Student: A tyrosine on one of the target's strands props up a helix of my 91-residue minibinder. The target is a calcineurin-like phosphoesterase domain-containing protein from Paenibacillus baekrokdamisoli.

Target sequence: MHSSGGLFHVPLCIIIGFPFFHEDSHHIYVHAGLNPQYENWKEQTKHEFMYIKEPFLNHPTTVDKIVVFGHTKAMDIHGKADVWFGGDKIGIDGGCAYGLQLNCLEIRGKNDYAVYSVNCSHHEQPSEADGIVLKKR

Starting binder: MSEEERRRARAEAVQRRLKLLLELISKPRDMAAPGSDRPPKRPAPDFVKVVITADEDYDDGDGRGKARREFIVAVPVLDEEILEAILRRLQ

Predicted starting complex, target first:
Amino acid sequence: MHSSGGLFHVPLCIIIGFPFFHEDSHHIYVHAGLNPQYENWKEQTKHEFMYIKEPFLNHPTTVDKIVVFGHTKAMDIHGKADVWFGGDKIGIDGGCAYGLQLNCLEIRGKNDYAVYSVNCSHHEQPSEADGIVLKKR
Amino acid sequence: MSEEERRRARAEAVQRRLKLLLELISKPRDMAAPGSDRPPKRPAPDFVKVVITADEDYDDGDGRGKARREFIVAVPVLDEEILEAILRRLQ
């Protein structure tokens, strides 16, 4: 019951199978983004929810909430795998499938965030050295 | 203990959990081709919201319950059953 060293006692709550999006008080969570040309962003096509890059990435959003998104990895947006803070949107995809990193955004409250990451390099085959480096960097 | 030391300890605890999560989601489960960097795709979103409730180093001065934090992670597409099994391992 009591963990003697843990700062976390953590039950996880996972929301699986977003139809296209999820909302809380201050954020909209979408797979890829929101097309700013819609007045009602919920009317976007499924394809847009899942695959959009432009004009979402290069235009301000038109919603009152911060848009948290993946699909386009942060490395492609600001040149590093760390979480990208665009002001109106937050790109959390660290490109783990490409061997970069797994990002985590901690939401402490409205506009109060912390970021964490772990490297994904060579994690799939730890006994092989076919990659560039060991995991101990 | 200084506040900076508390923050560092918290960050280490979060990192430990992320590393365990990464290990669990990276295991091959199906007929994924060897050498593939991506798990097999399934008809589910390829990122999920993970809410982690932390008993923060603060019950703070009010002593009311624990700080509740939400952690958002983009993970590969996984079956709900696999995600539930991962959740049990992370507790």
């Amino acid at each position: 019951m009591h963990s003697s060293g843990g700062l976390f006692h953590v039950p996880l709550c996972i929301i699986i199978g977003f139809p296209f999006f999820h909302e809380d008080s201050h954020h909209i969570y979408v797979h890829a983004g929101l097309n700013p040309q819609y007045e009602n962003w919920k009317e976007q096509t499924k394809h847009e929810f899942m695959y959009i890059k432009e004009p979402f990435l290069n235009h301000p959003t038109t919603v009152d909430k911060i848009v948290v998104f993946g699909h386009t990895k942060a490395m492609d947006i600001h040149g590093k795998a760390d979480v990208w803070f665009g002001g109106d949107k937050i790109g959390i995809d660290g490109g783990c499938a490409y061997g970069l990193q797994l990002n985590c955004l901690e939401i402490r409250g409205k506009n109060d965030y912390a970021v964490y990451s772990v490297n994904c390099s060579h994690h799939e085959q730890p006994s092989e050295a076919d990659g560039i480096v060991l995991k101990k960097r | 203990m200084s506040e900076e030391e508390r923050r560092r300890a918290r960050a280490e605890a979060v990192q430990r959990r992320l590393k365990l999560l990464l290990e669990l989601i990276s295991k091959p489960r199906d007929m994924a081709a060897p050498g593939s960097d991506r798990p097999p795709k399934r008809p589910a979103p390829d990122f999920v919201k993970v809410v982690i409730t932390a008993d923060e180093d603060y019950d703070d001065g009010d002593g009311r319950g624990k700080a509740r934090r939400e952690f958002i992670v983009a993970v590969p597409v996984l079956d709900e059953e696999i995600l539930e099994a991962i959740l049990r391992r992370l507790q």

How do they fit together?

Tutor: That tyrosine is the target's Tyr116, under the binder's first helix. The binder's first strand pairs with the target strand around Ile15, and its second with the one around Leu105. All structures and binding changes here are a computational model's predictions, not observations.

Student: Would A54V with E70T be worth keeping?

Tutor: Yes, predicted binding improves, making this the current lead. On the binder's second strand, Thr70 keeps the backbone hydrogen bond to target Ile107 but drops a negative charge near target Asp24, which probably relieves repulsion. On the first strand, Val54 grazes target Pro11 and Leu12, where alanine had no steady contact. The pose also shifts, so neither mutation gets sole credit.

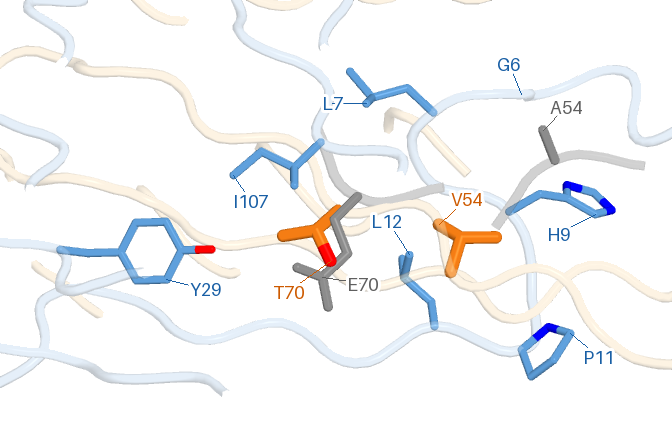
E70T and A54V near target Pro11, Leu12 and Ile107, with old side chains gray, new ones orange and target residues blue. Throughout, dashed lines are the polar contacts of just the one model drawn; the text follows the consensus of the predictions, so the two can differ.

Student: What is the impact of K49M?

Tutor: Predicted binding strength increases, and Met49 joins the current lead. On the binder's first strand, lysine touched target Phe18 and His31 and hydrogen-bonded to the backbone of Val30 and His31. Methionine trades those bonds for a backbone bond with target Gly17 and lies against Phe18 and Phe69. These aromatic surroundings seem to prefer an uncharged, flexible chain.

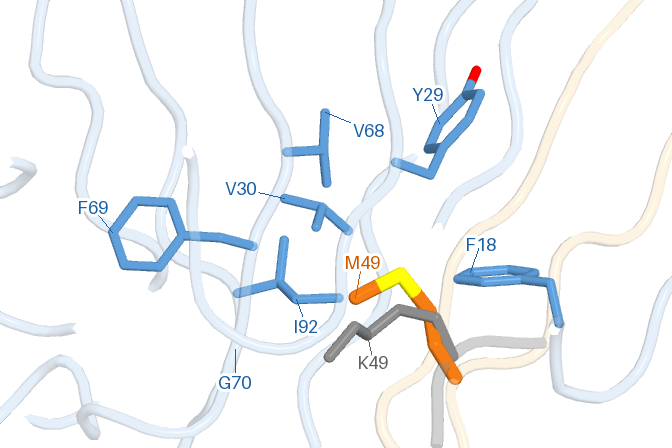
K49M among target Phe18, Val30 and Phe69.

Student: Is L18Y with D46E a help, a hindrance or neither?

Tutor: A hindrance, by prediction. Leu18, on the binder's first helix, nestled against target Cys104, Tyr116, Ser117 and Val118. The bulkier tyrosine finds no steady contact, and the pose moves, pulling binder Ala11 and Val14 off Tyr116. In the binder's loop, Glu46 gains hydrogen bonds to target His31 and His71 but sits near the negative Asp93. Either change could be costly.

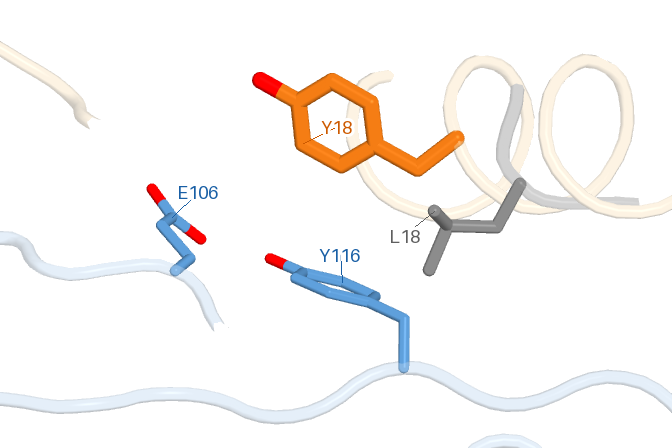
L18Y near target Glu106 and Tyr116, with the old binder laid onto the new pose.

Student: What happens if we go with F47Q and V73A?

Tutor: Modelled binding gets weaker. The binder's loop residue Phe47 rested on target His31, Gly70 and His71; glutamine instead hydrogen-bonds to Asp93 and, through its backbone, to His31. On the second strand, Ala73 only brushes target Leu102 and Cys104, which valine covered. The pose shifts, and the new bonds apparently don't repay the lost packing.

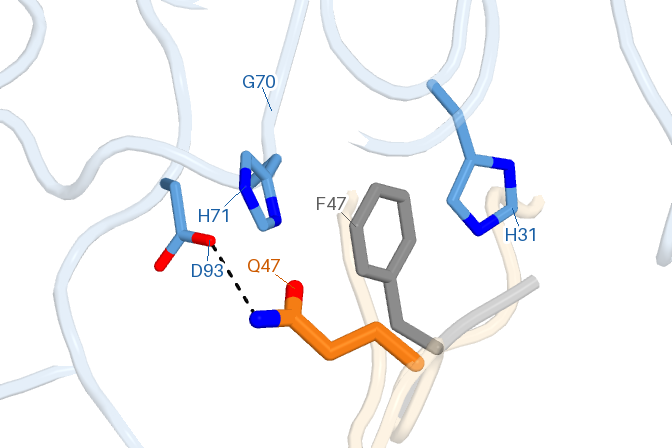
F47Q beside target His31, Gly70, His71 and Asp93.

Student: Are V14Q and I52L likely to help or hurt?

Tutor: They are predicted to hurt badly. Binder Val14 leaned on target Tyr116, whereas the polar glutamine makes no steady contact. On the first strand, Ile52 pressed against target Ile14, but leucine, generally less suited to strands, hardly reaches it. The binder shifts, and its Gln15 loses a hydrogen bond to the backbone of target Ser117. Two hydrophobic contacts fail together, so the blame can't be divided.

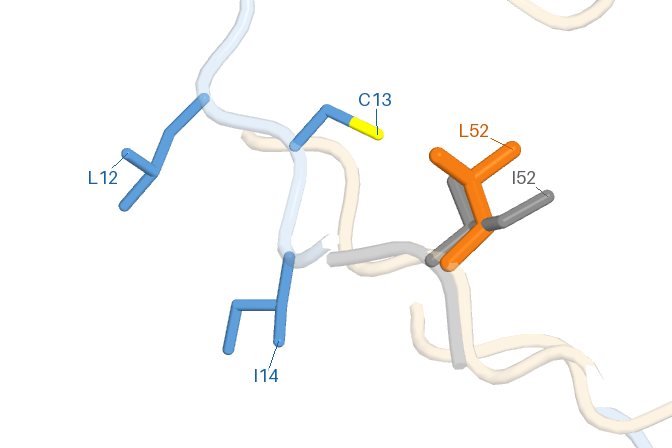
I52L beside target Leu12, Cys13 and Ile14.

Student: How is binding affected by F47A with V77G?

Tutor: Hardly at all in the model, so the current lead stays. Binder Ala47 gives up the ring's contacts and makes a backbone hydrogen bond to target His31. Loop position 77 has no steady target contact either way. The ring seems dispensable here, perhaps because binder Leu21 and Ile25 now reach target Leu102.

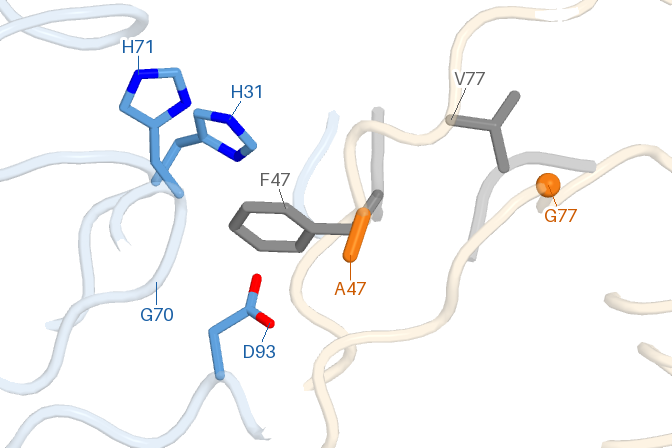
F47A and V77G, with target His31, Gly70, His71 and Asp93.

Student: Would M49W with T53I be worth adopting?

Tutor: No, computed binding declines. Binder Trp49 keeps methionine's contacts and adds target Val30, Val68 and Ile92. Along the same strand, Ile53 keeps its backbone bond to target Cys13 and now packs there too. However, binder Val51, Ile72 and Ala74 each lose a contact, so the large ring may crowd its neighbors, though it isn't tested alone.

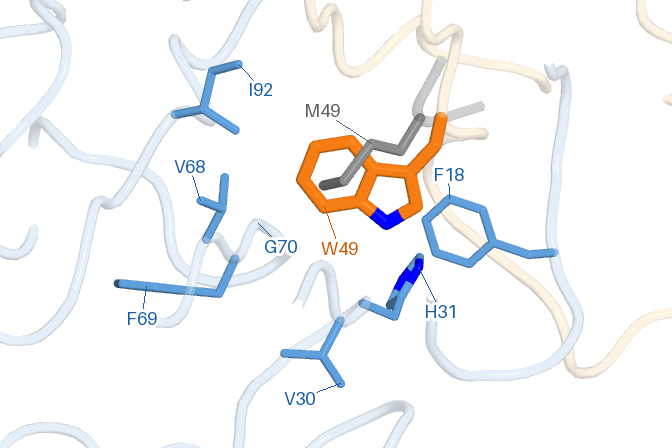
M49W among target Phe18, Val30, Val68, Phe69 and Ile92.

Student: What do F47V and L83Y do to binding strength?

Tutor: It is predicted to decrease. Binder Val47, like alanine, swaps the ring's packing for a backbone bond to target His31. On the second helix, Leu83 touched target Ile16, while tyrosine makes no steady contact. The pose shifts and the first strand changes backbone partners. Since alanine was tolerated at 47, L83Y is the likelier cause.

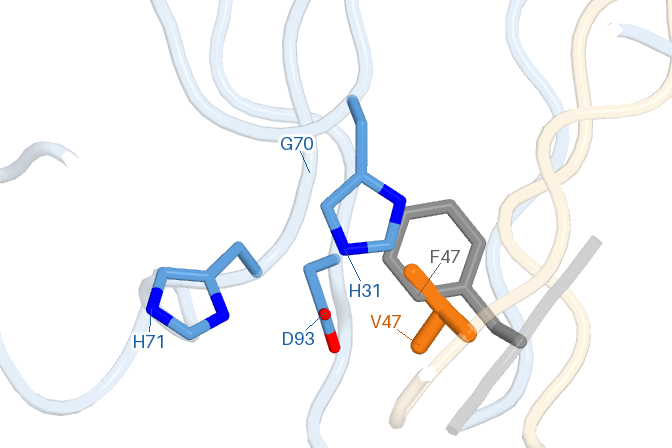
F47V near target His31, Gly70, His71 and Asp93.

Student: What's your verdict on L22I?

Tutor: A predicted hindrance. On the binder's first helix, leucine reached target Cys120; isoleucine meets Leu102 and Val118 instead, and binder Leu18 loses touch with target Ser117 and Val118. Branching nearer the backbone may disturb how the helix sits.

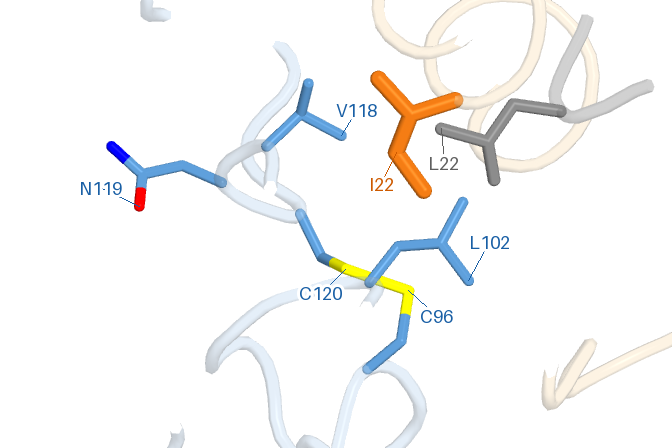
L22I among target Leu102, Val118 and Cys120.

Student: What happens with R17Y and K19Q?

Tutor: Predicted binding is roughly unchanged, so neither is kept. Both lie on the binder's first helix. Tyr17 meets target Phe8, where arginine had no steady contact, while Gln19 only skims the target's Val118, which lysine rested on. Gain and loss may cancel.

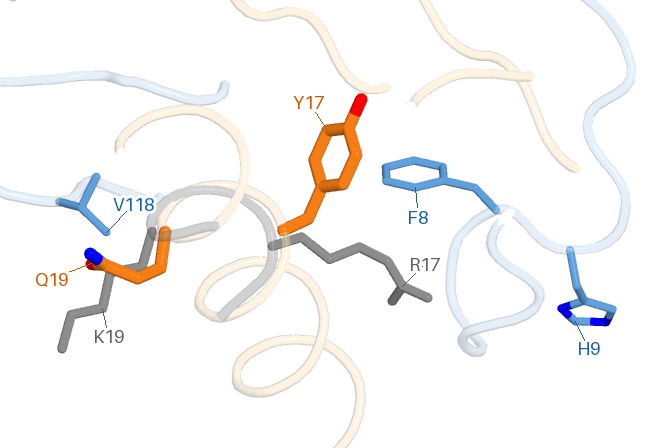
R17Y and K19Q with target Phe8, His9 and Val118.

Student: Are T70E and V73L likely to help or hurt?

Tutor: The model expects them to hurt. Binder Glu70 keeps the backbone bond to target Ile107 and gains a hydrogen bond to Tyr29, but restores the negative charge near Asp24. Binder Leu73 covers target Leu102 and Cys104 as valine did. That points toward repulsion, although binder Met49 also loses its bond to target Gly17.

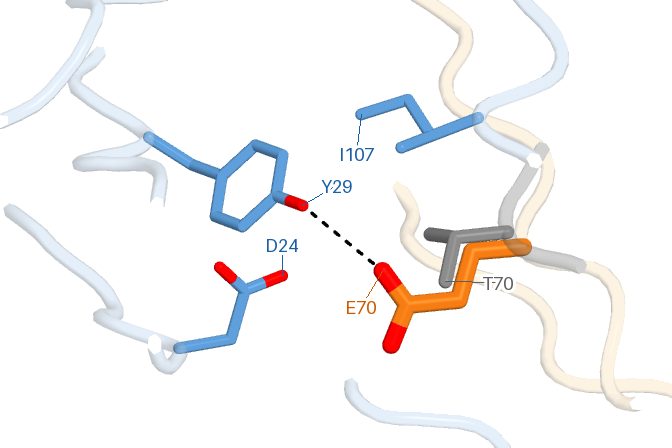
T70E near target Asp24, Tyr29 and Ile107.

Student: How is binding affected by A74E?

Tutor: Negatively, in the prediction. Ala74, on the binder's second strand, sat against target Ile92. Glutamate hydrogen-bonds to target His31 and the backbone of His71, but approaches Asp93, and binder Phe47 loses contact with target Gly70 and His71. Repulsion and crowding plausibly outweigh the bonds.

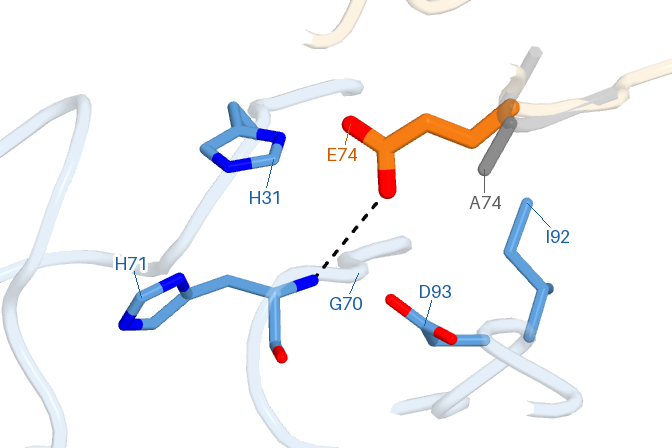
A74E among target His31, His71, Ile92 and Asp93.

Student: Would I72V with E84R be worth keeping?

Tutor: Yes, modelled binding improves, and both enter the current lead. On the binder's second strand, Val72 still touches target Tyr29 and Ile92 and keeps the backbone bond to Leu105, but sheds packing with Leu105 and Ile107. On the second helix, Arg84 lies on target Ile16 as glutamate did. Binder Pro43 and Glu80 newly reach target Tyr51 and Gly17 respectively, but the contacts don't clearly explain the gain.

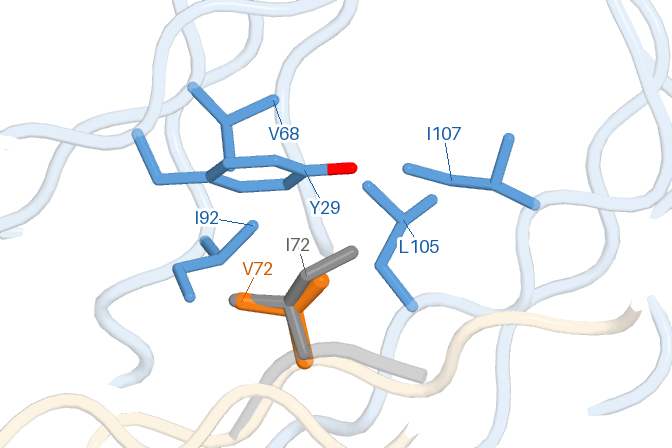
I72V among target Tyr29, Ile92, Leu105 and Ile107.

Student: What is the impact of S26Q with A74E?

Tutor: Computed binding strength decreases. On the binder's first helix, Gln26 hydrogen-bonds to the backbone of target Cys120, where serine had no steady contact. Binder Glu74 bonds to target His31 and keeps touching Ile92, but again sits near Asp93, and the pose shifts. A74E also fared worse alone, so it is the likelier cause.

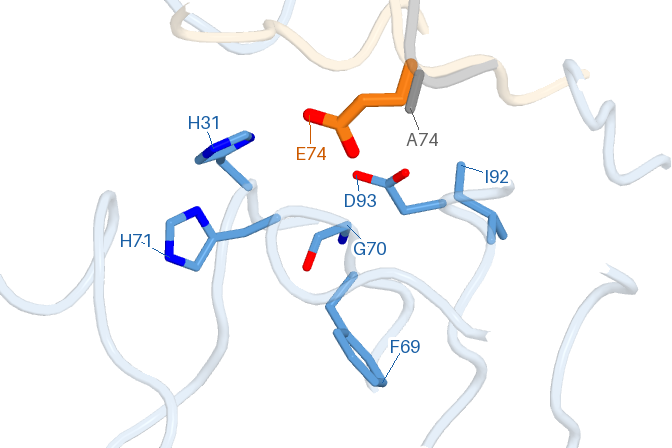
A74E beside target His31, Ile92 and Asp93.

Student: Is V50A with V73L a help, a hindrance or neither?

Tutor: Neither, by prediction, so the current lead stands. On the binder's first strand, Ala50 only grazes target Ile16, which valine packed against. Binder Leu73 keeps target Cys104 but loses Leu102. Leucine's being tolerated here strengthens the suspicion that T70E caused the earlier decline.

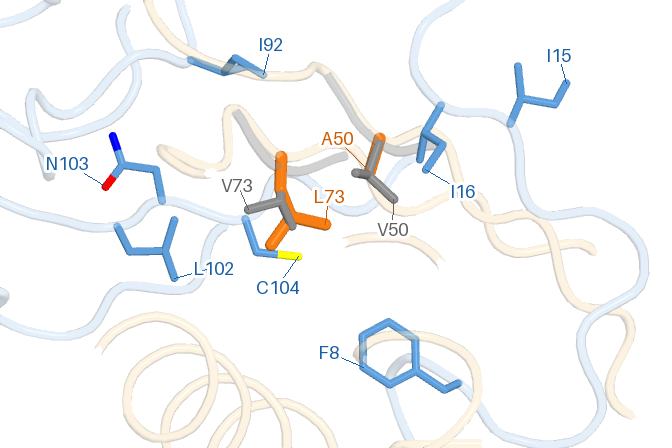
V73L and V50A with target Ile16, Leu102 and Cys104.

Student: What happens if we go with D55E and D57P?

Tutor: Predicted binding stays about the same. On the binder's first strand, the longer Glu55 settles on target Leu12, which aspartate only brushed, and Pro57 loses a faint contact with target Ser3. These look like peripheral positions.

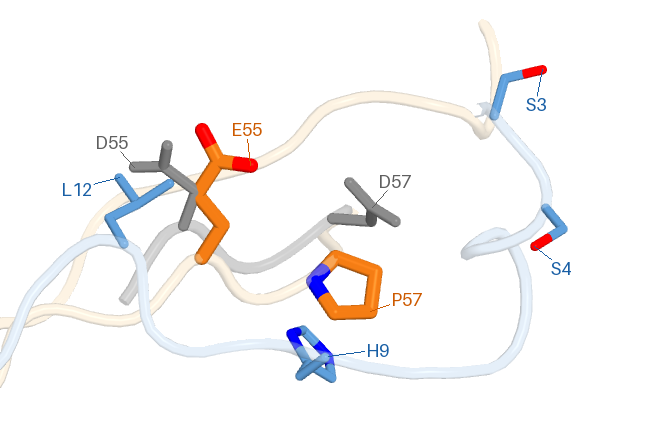
D55E and D57P near target Ser3 and Leu12.

Student: Which design comes out best?

Tutor: The one carrying K49M, A54V, E70T, I72V and E84R. Its predicted binding is far better than the start's, with a confidently modelled interface.

Its sequence: MSEEERRRARAEAVQRRLKLLLELISKPRDMAAPGSDRPPKRPAPDFVMVVITVDEDYDDGDGRGKARRTFVVAVPVLDEEILRAILRRLQ

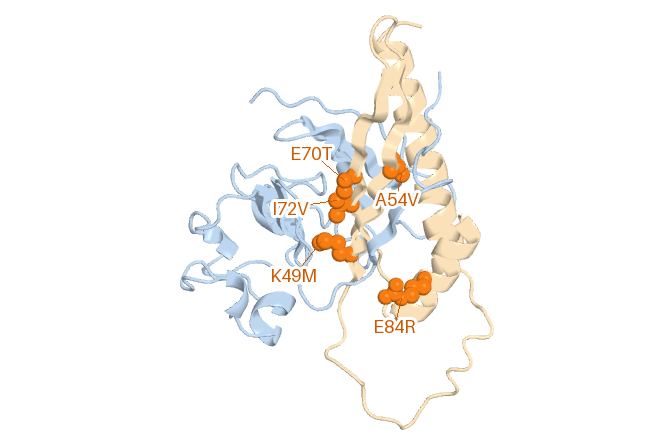
The final complex, target pale blue and binder pale orange, with side chains that differ from the start as orange spheres.

Student: So what does this target want from a binder?

Tutor: The predictions favor two backbone-paired strands: binder residues 49, 51 and 53 along target Gly17, Ile15 and Cys13, and binder residues 70 and 72 along target Ile107 and Leu105. On these, they favor flexible, hydrophobic methionine at 49, uncharged threonine at 70, small alanine at 74, and branched hydrophobic side chains at 52, 54, 72 and 73.

On the binder's helices, they favor Val14, Leu18 and Leu22 over the target's Tyr116 and Val118 patch, and Leu83 against target Ile16. Binder positions 47, 50, 55 and 57 look more forgiving. Only the preferences at 22, 49 and 74 rest on single mutations.

The predictions argue against added negative charge near target Asp24 or Asp93, isoleucine at binder position 22 and, less certainly, glutamine at 14 or large aromatic rings at 18, 49 and 83.